# Designing a minibinder for a Blastopirellula carboxypeptidase regulatory-like domain-containing protein

The target was a carboxypeptidase regulatory-like domain-containing protein from Blastopirellula.

Target sequence: MLLCAAVIVGLGAGCAGRNSNYPELAEVTGAVTVNGKPVENVSIMFDPESGGHASHGLTDAAGKFRLKYTGSTHGAELGPHKVTFIYGDADGPADVLPRKYADQTSSMNAEVTQEGPNEFTFDLKGK

Starting binder sequence: QNEYEEIQREIENKMLKYLFYIMKNKKLSKKQKKEAKKLLKLAEKYEIYDEDMKFYFNIFKKIVKKL

Backbone model:
């Protein structure tokens, strides 16, 4: 009677996320390629369709990212997200991302689940 | 204290969403320009502490000052 003797307080399973005033989060990682080639310094935003708090990432030299929620907390809210990409800053180089992802409201979608794995590869195709 | 941090997180969230929107859209309405400028003032008032958010804040500030 291990679980029953441990009582159904839910303390062991639910404690980690409740004390931070955050909703339940899951780790998210992935990669971005442009026409199949990894691209560094792409900023990624996962915007939950629920209207909650967005998560963000920045691709490394291998084109890989890990999402950050806020402060030092990693992950994203559970559920469907609209995923958008930007490169550089207001004065930086242009033409790294295909036009439909750089100059338009184009987006991709991702579903973040508690069970995971939440690993997403985004291949931004086009000119 | 917790209220201040909640306000900071709300400002960071709105700023990040607005930045990605502005970077992808070249036309902002007059209302959107006013909202962006108000958000910049709030972000300056409440001081962004996170290094990643400071990066986005600096880009956001550059863009909004040109509006």
């Amino acid at each position: 009677m291990l679980l029953c003797a441990a009582v159904i307080v839910g303390l062991g399973a639910g404690c980690a996320g409740r004390n931070s005033n955050y909703p339940e989060l899951a780790e998210v990682t992935g990669a971005v390629t442009v026409n199949g080639k990894p691209v560094e310094n792409v900023s990624i935003m996962f915007d939950p369709e629920s209207g909650g708090h967005a998560s963000h990432g920045l691709t490394d030299a291998a084109g890989k990212f890990r999402l950050k929620y806020t402060g030092s907390t990693h992950g994203a809210e559970l559920g469907p997200h609209k995923v958008t990409f930007i490169y550089g800053d207001a004065d930086g180089p242009a033409d790294v991302l295909p036009r439909k992802y750089a100059d338009q409201t184009s987006s991709m979608n991702a579903e973040v689940t508690q069970e995971g794995p939440n690993e997403f590869t985004f291949d931004l195709k086009g000119k | 204290q917790n209220e201040y941090e909640e306000i900071q997180r709300e400002i960071e969230n709105k700023m990040l969403k607005y930045l990605f929107y502005i970077m992808k859209n070249k036309k902002l309405s007059k209302k959107q320009k006013k909202e962006a400028k108000k958000l910049l003032k709030l972000a300056e008032k409440y001081e962004i502490y996170d290094e990643d958010m400071k990066f986005y804040f600096n880009i956001f500030k550059k863009i909004v000052k040109k509006l």

All structures and binding changes described here were predicted by computer, not measured in the laboratory.

## p.Leu19Pro, p.Phe20Asn, p.Asn25Gln and p.Asp52Tyr

Together, p.Leu19Pro, p.Phe20Asn, p.Asn25Gln and p.Asp52Tyr were expected to weaken binding greatly. In the binder's first helix, Phe20 had rested on target Ser43, Ile44, Met45, Thr84, Phe85 and Ile86, a largely nonpolar patch of strands. The small, polar Asn20 reached only Thr84, and proline next door probably strained the helix. Binder Tyr52 could not keep aspartate's salt bridge to target Lys68. The binder shifted, and the starting design remained the running best.

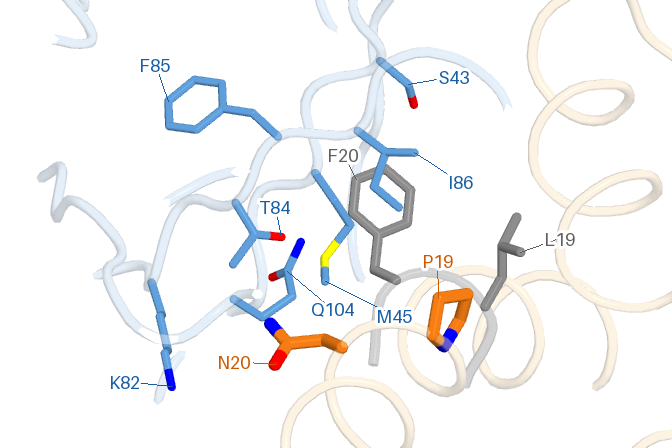
Binder changes p.Phe20Asn and p.Leu19Pro near target Met45, Thr84 and Ile86, with old side chains gray, new ones orange and target residues blue. Each close-up shows one of several predicted models, with close polar atoms joined by dashes; a bond that most other predictions lack is treated as absent in the text.

## p.Glu6Leu, p.Lys17Asn and p.Lys24Gln

The predicted effect of p.Glu6Leu, p.Lys17Asn and p.Lys24Gln, judged against the running best, was a large reduction in binding. Binder Lys17, in the first helix, had formed a salt bridge with target Asp47 and a hydrogen bond to the Gly52 backbone. The shorter, uncharged Asn17 kept only a contact with target Met45. Binder Gln24 found new hydrogen bonds to target Phe85 and Gln104, which apparently did not compensate.

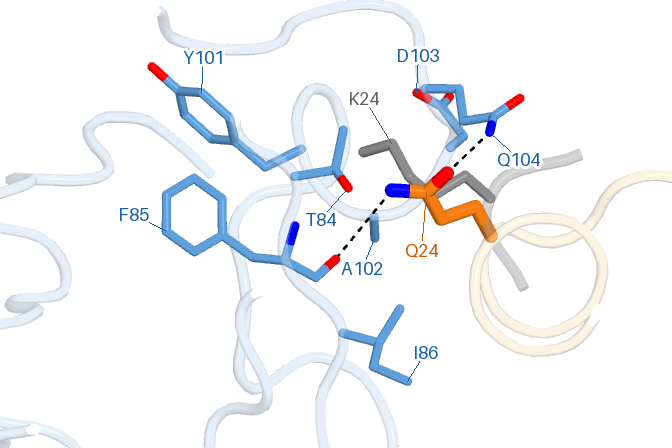
Binder change p.Lys24Gln near target Phe85, Tyr101 and Gln104.

## p.Arg9Gln and p.Leu16Trp

Following p.Arg9Gln and p.Leu16Trp, the modelled complex was much less stable. Binder Arg9 had lain against target Tyr22 and Thr70, whereas Gln9 only grazed Thr70 and Gly71. Binder Trp16 still met target Met45 and His56, as leucine had, but its bulk may have caused the accompanying shift in pose.

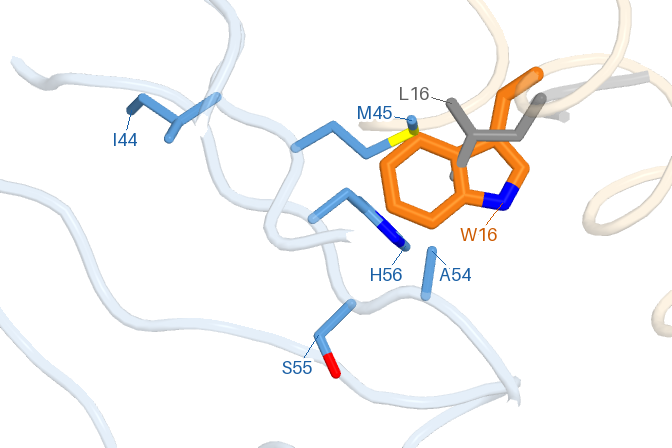
Binder change p.Leu16Trp near target Met45 and His56, with the old binder laid onto the new pose.

## p.Asn13Val, p.Lys17Leu, p.Asn25His and p.Lys26Tyr

When introduced into this binder, p.Asn13Val, p.Lys17Leu, p.Asn25His and p.Lys26Tyr severely impaired predicted binding. The mutant could not be placed reliably, so only the old contacts offered clues. Binder Asn13 and Lys17 had hydrogen-bonded to the backbone of target Ala54 and Gly52, which valine and leucine side chains cannot do. Binder loop positions 25 and 26 had made no lasting contact.

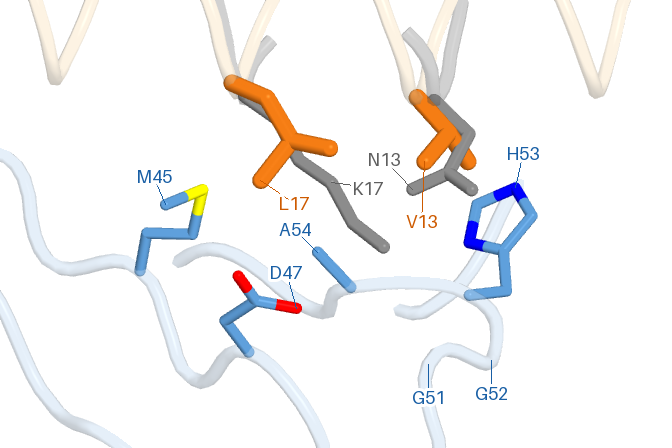
Binder changes p.Lys17Leu and p.Asn13Val near target Asp47, Gly52 and Ala54, with the mutant laid onto the earlier design's pose.

## p.Glu12Leu, p.Lys17Trp, p.Phe20Tyr and p.Met53Gln

The combination of p.Glu12Leu, p.Lys17Trp, p.Phe20Tyr and p.Met53Gln was expected to weaken binding sharply. Its pose was uncertain. The changes removed the groups that had linked binder Glu12 to target Thr70 and binder Lys17 to target Asp47. They also added polarity where binder Phe20 and Met53 had packed against the target. Any of these could have contributed.

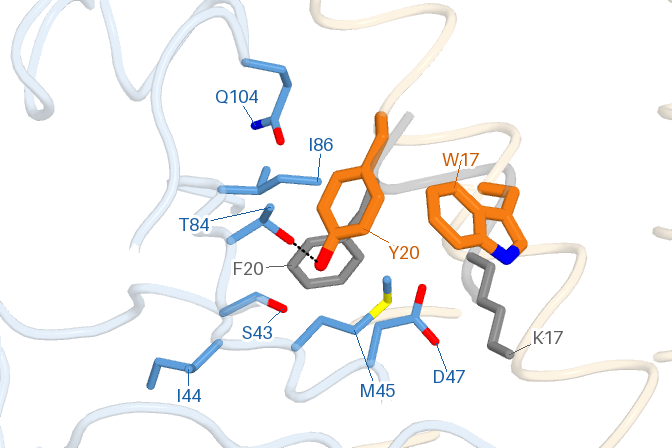
Binder changes p.Phe20Tyr and p.Lys17Trp near target Met45, Asp47 and Ile86.

## p.Asn13Leu and p.Phe20Trp

The effect of p.Asn13Leu and p.Phe20Trp on computed binding was a large reduction, again without a dependable pose. Binder Leu13 lacked the amide for hydrogen bonding to the target's Ala54 backbone. Tryptophan kept position 20 aromatic but may have been too large for the patch that phenylalanine had occupied.

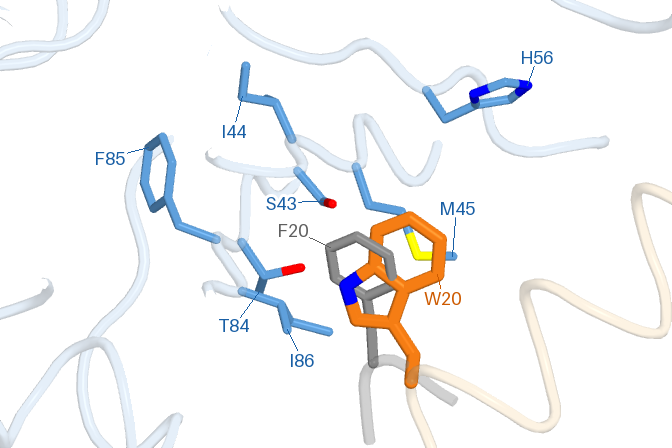
Binder change p.Phe20Trp near target Ser43, Met45 and Ile86.

## p.Arg9Glu, p.Lys24Leu and p.Phe55Arg

Following p.Arg9Glu, p.Lys24Leu and p.Phe55Arg, the complex was predicted to be more stable. Binder Glu9 kept arginine's packing on target Tyr22 and Thr70 and added a hydrogen bond to Tyr22. Binder Leu24 gave up lysine's hydrogen bonds to the target backbone but brought a nonpolar side chain against target Ile86, while still touching Thr84 and Gln104. In the binder's third helix, Phe55 had only brushed target Ser43, whereas Arg55 hydrogen-bonded to it and leaned on Leu58. The gain could not be assigned to any one change, and all three entered the running best.

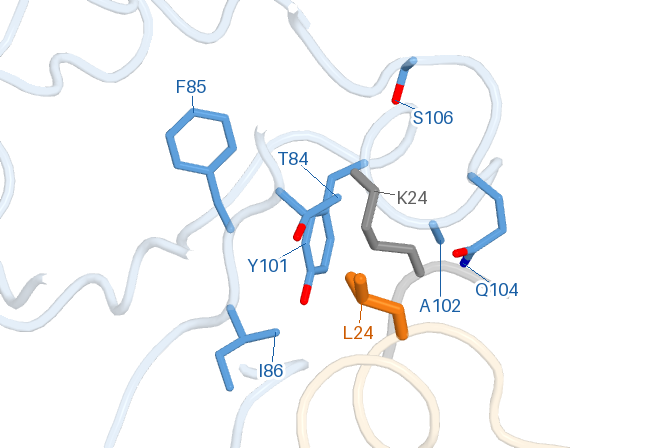
Binder change p.Lys24Leu near target Thr84, Ile86 and Gln104.

## p.Asn2Ser, p.Lys26Gly, p.Leu39Val and p.Tyr49Ser

When introduced into this binder, p.Asn2Ser, p.Lys26Gly, p.Leu39Val and p.Tyr49Ser greatly impaired predicted binding. None of these positions touched the target steadily before or after, so the contacts explained little, although binder Glu10 lost a hydrogen bond to target His53. Smaller side chains in the loops and second helix may have loosened the binder's own fold.

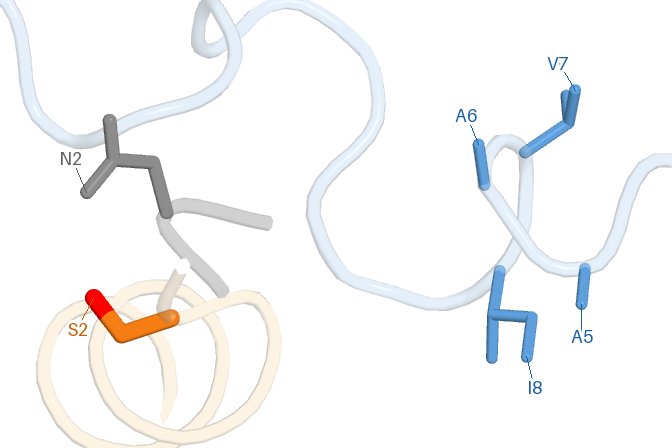
Binder change p.Asn2Ser, drawn with target Ala5, Ala6, Val7 and Ile8.

## p.Phe20Met, p.Asp50Ala and p.Asp52Tyr

Together, p.Phe20Met, p.Asp50Ala and p.Asp52Tyr were expected to weaken binding substantially. The binder moved, and its flexible Met20 touched only target Met45 and Asp47 in place of the broad patch beneath phenylalanine. Binder Asp50, in a loop, and Asp52, in the third helix, had both paired with target Lys68. Neither replacement offered a negative charge.

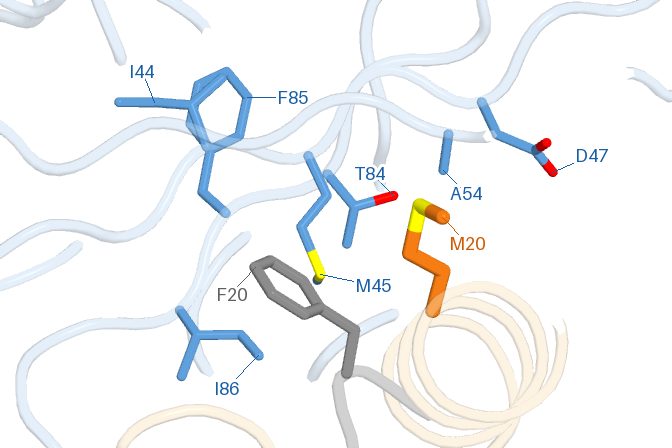
Binder change p.Phe20Met near target Met45, Asp47 and Ile86.

## p.Asn2Ser, p.Leu24Lys and p.Tyr56Pro

The predicted effect of p.Asn2Ser, p.Leu24Lys and p.Tyr56Pro was a steep reduction in binding. Binder Pro56 lost tyrosine's contact with target Ser43 and probably distorted the third helix. In the shifted pose, binder Lys24 lay near the like charge of target Lys82, and binder Phe20 left target Ser43 and Ile44. Lysine had fitted at position 24 in the starting design, so its poor placement here may have been a result of the shift.

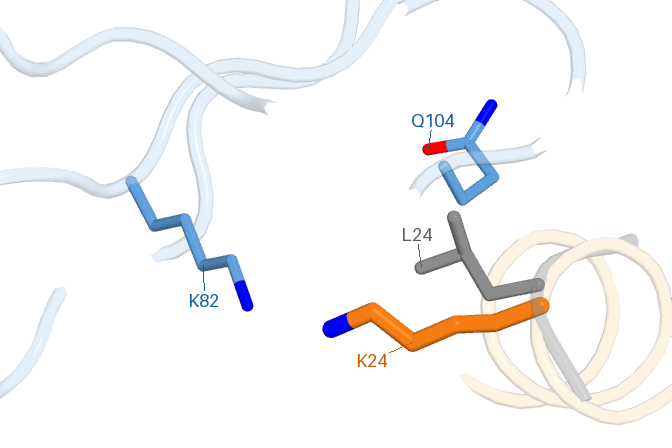
Binder change p.Leu24Lys near target Lys82 and Gln104, with the old binder laid onto the new pose.

## p.Glu6Ile and p.Lys66Arg

Following p.Glu6Ile and p.Lys66Arg, the modelled complex was more stable. Binder Lys66, at the end of the third helix, had no lasting contact in the running best, whereas Arg66 formed a salt bridge with target Asp91. Arginine's broad, charged tip suits a carboxylate, making this a plausible source of the gain. Binder Ile6, like glutamate before it, only skimmed target Asn21. Elsewhere, binder Glu9 reached target Gly71 and binder Asp50 hydrogen-bonded to target Ser72. Both changes were carried forward.

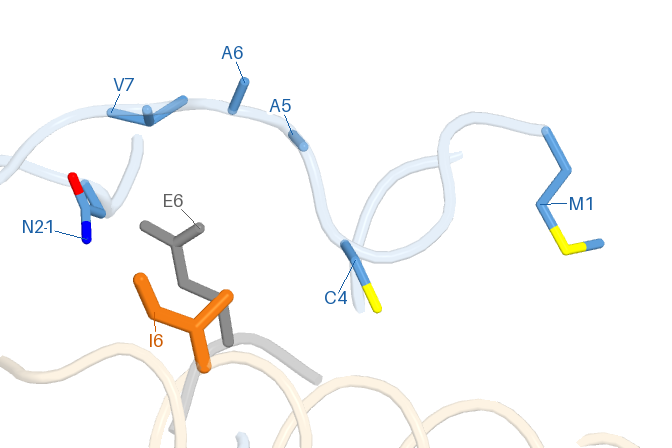
Binder change p.Glu6Ile, drawn with target Cys4, Ala5 and Asn21.

## p.Asp50Thr, p.Asp52Leu, p.Arg55Asn and p.Tyr56Asp

When introduced into this binder, p.Asp50Thr, p.Asp52Leu, p.Arg55Asn and p.Tyr56Asp severely impaired predicted binding. No trustworthy pose emerged. The mutant lacked both aspartates that had paired with target Lys68, the arginine that had reached target Ser43, and the ring that had covered target Ser43 and His56. These losses probably left the third helix with little hold.

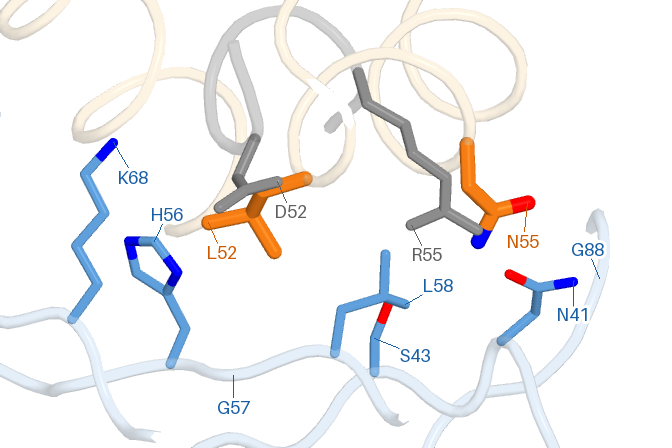
Binder changes p.Asp52Leu and p.Arg55Asn near target Ser43, His56 and Lys68.

## p.Leu16Tyr, p.Met23Ile, p.Leu24Phe and p.Lys62His

The set p.Leu16Tyr, p.Met23Ile, p.Leu24Phe and p.Lys62His was expected to weaken binding greatly. Binder Tyr16 gained a hydrogen bond to the target's Ile44 backbone, but binder Ile23 lost methionine's contact with target Asp89, and binder Phe24 exchanged target Ile86 for Ala102 and Gln104. The shorter, mostly neutral His62 dropped lysine's salt bridges to target Asp89 and Asp91. Losses along this acidic loop may have outweighed the new contacts.

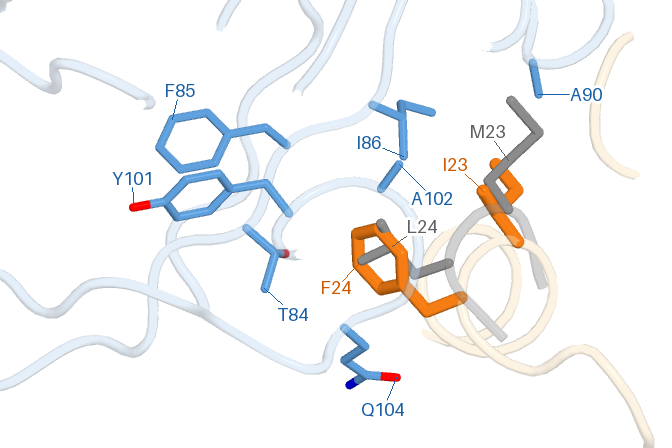
Binder changes p.Leu24Phe and p.Met23Ile near target Ile86, Ala90 and Gln104.

## p.Met53Ser and p.Arg66Leu

The effect of p.Met53Ser and p.Arg66Leu on computed binding was a reduction, though milder than the earlier ones. Binder Ser53 no longer reached target His56, and binder Leu66 could not form a salt bridge with target Asp91. The result was consistent with a useful role for Arg66 but did not isolate it.

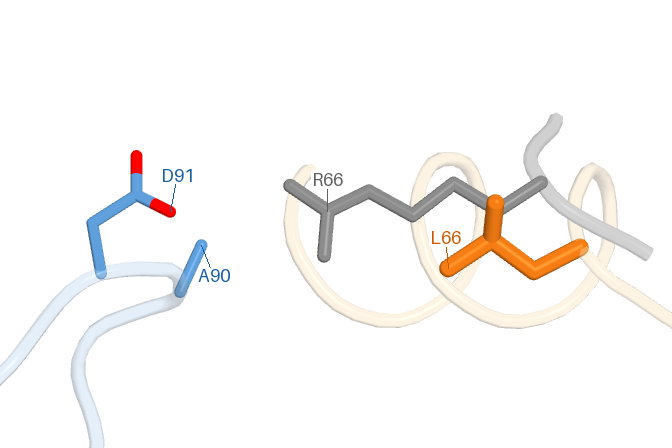
Binder change p.Arg66Leu near target Ala90 and Asp91.

## p.Ile7Phe, p.Lys17Val, p.Met23Val and p.Asp50Glu

Following p.Ile7Phe, p.Lys17Val, p.Met23Val and p.Asp50Glu, the predicted complex was far less stable. Binder Val17 lost lysine's links to target Asp47 and Gly52, while binder Val23 kept target Ile86 but lost Asp89 and Ala90. Binder Glu50 retained its charge yet no longer paired with target Lys68, suggesting that side-chain length mattered too. Binder position 7 stayed outside the interface.

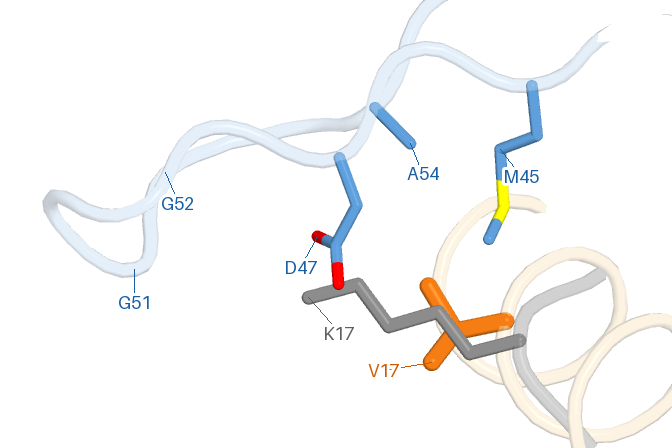
Binder change p.Lys17Val near target Met45, Asp47 and Ala54.

## p.Leu19Val, p.Leu28Val, p.Gln32Glu and p.Ile63Leu

When introduced into this binder, p.Leu19Val, p.Leu28Val, p.Gln32Glu and p.Ile63Leu improved predicted binding. Their own contacts did not explain why. Binder position 19 still grazed target Ile86, position 63 still rested on target Ala90, and positions 28 and 32 remained uninvolved. Small adjustments may have seated the helices better, since binder Leu24, Asp52 and Arg66 gained contacts with target Gln104, His56 and the Ala90 backbone, respectively. All four changes were kept.

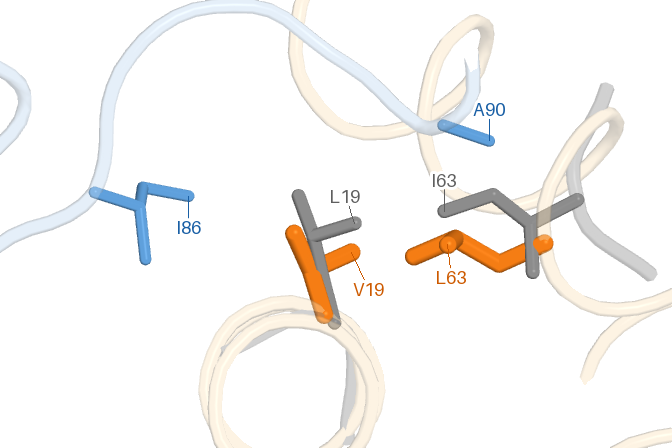
Binder changes p.Ile63Leu and p.Leu19Val near target Ile86 and Ala90.

## The overall best design

This mutant was the overall best, with a confidently modelled interface and much better predicted binding than the starting design. It carried p.Glu6Ile, p.Arg9Glu, p.Leu19Val, p.Lys24Leu, p.Leu28Val, p.Gln32Glu, p.Phe55Arg, p.Ile63Leu and p.Lys66Arg.

Final binder sequence: QNEYEIIQEEIENKMLKYVFYIMLNKKVSKKEKKEAKKLLKLAEKYEIYDEDMKRYFNIFKKLVKRL

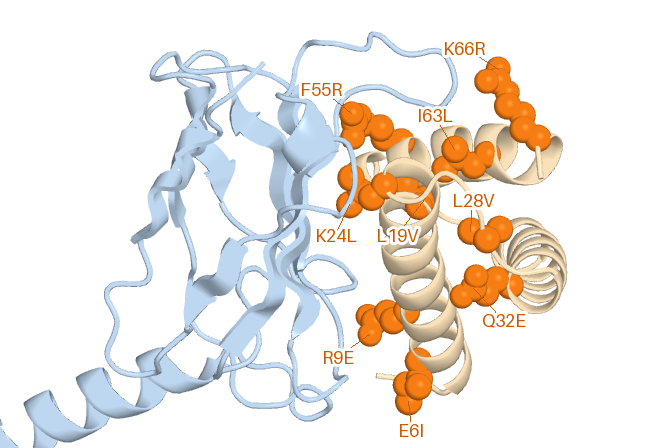
The whole final complex, with the target pale blue, the binder pale orange and side chains that differ from the start shown as orange spheres.

## What the target wanted from a binder

Because changes always came in groups, the preferences at single positions remained inferences. The predictions favored a nonpolar center, with binder Phe20 on the target strands around Met45 and Ile86, flanked by binder Leu16, Met23 and Leu24. Binder Met53 and Tyr56 covered target His56.

Around this center, they favored matched charges: binder Lys17 for target Asp47, binder Asp50 and Asp52 for target Lys68, and binder Lys62 and Arg66 for the target loop bearing Asp89 and Asp91. Hydrogen bonds ran from binder Glu9, Asn13 and Arg55 to target Tyr22, the Ala54 backbone and Ser43, respectively.

The predictions disfavored every mutant that replaced binder Asn13, Lys17, Phe20, Asp50 or Asp52, even with a similar residue. They also argued against large rings at binder position 16, proline within the contacting helices, and shrinking outlying side chains on the assumption that they did not matter.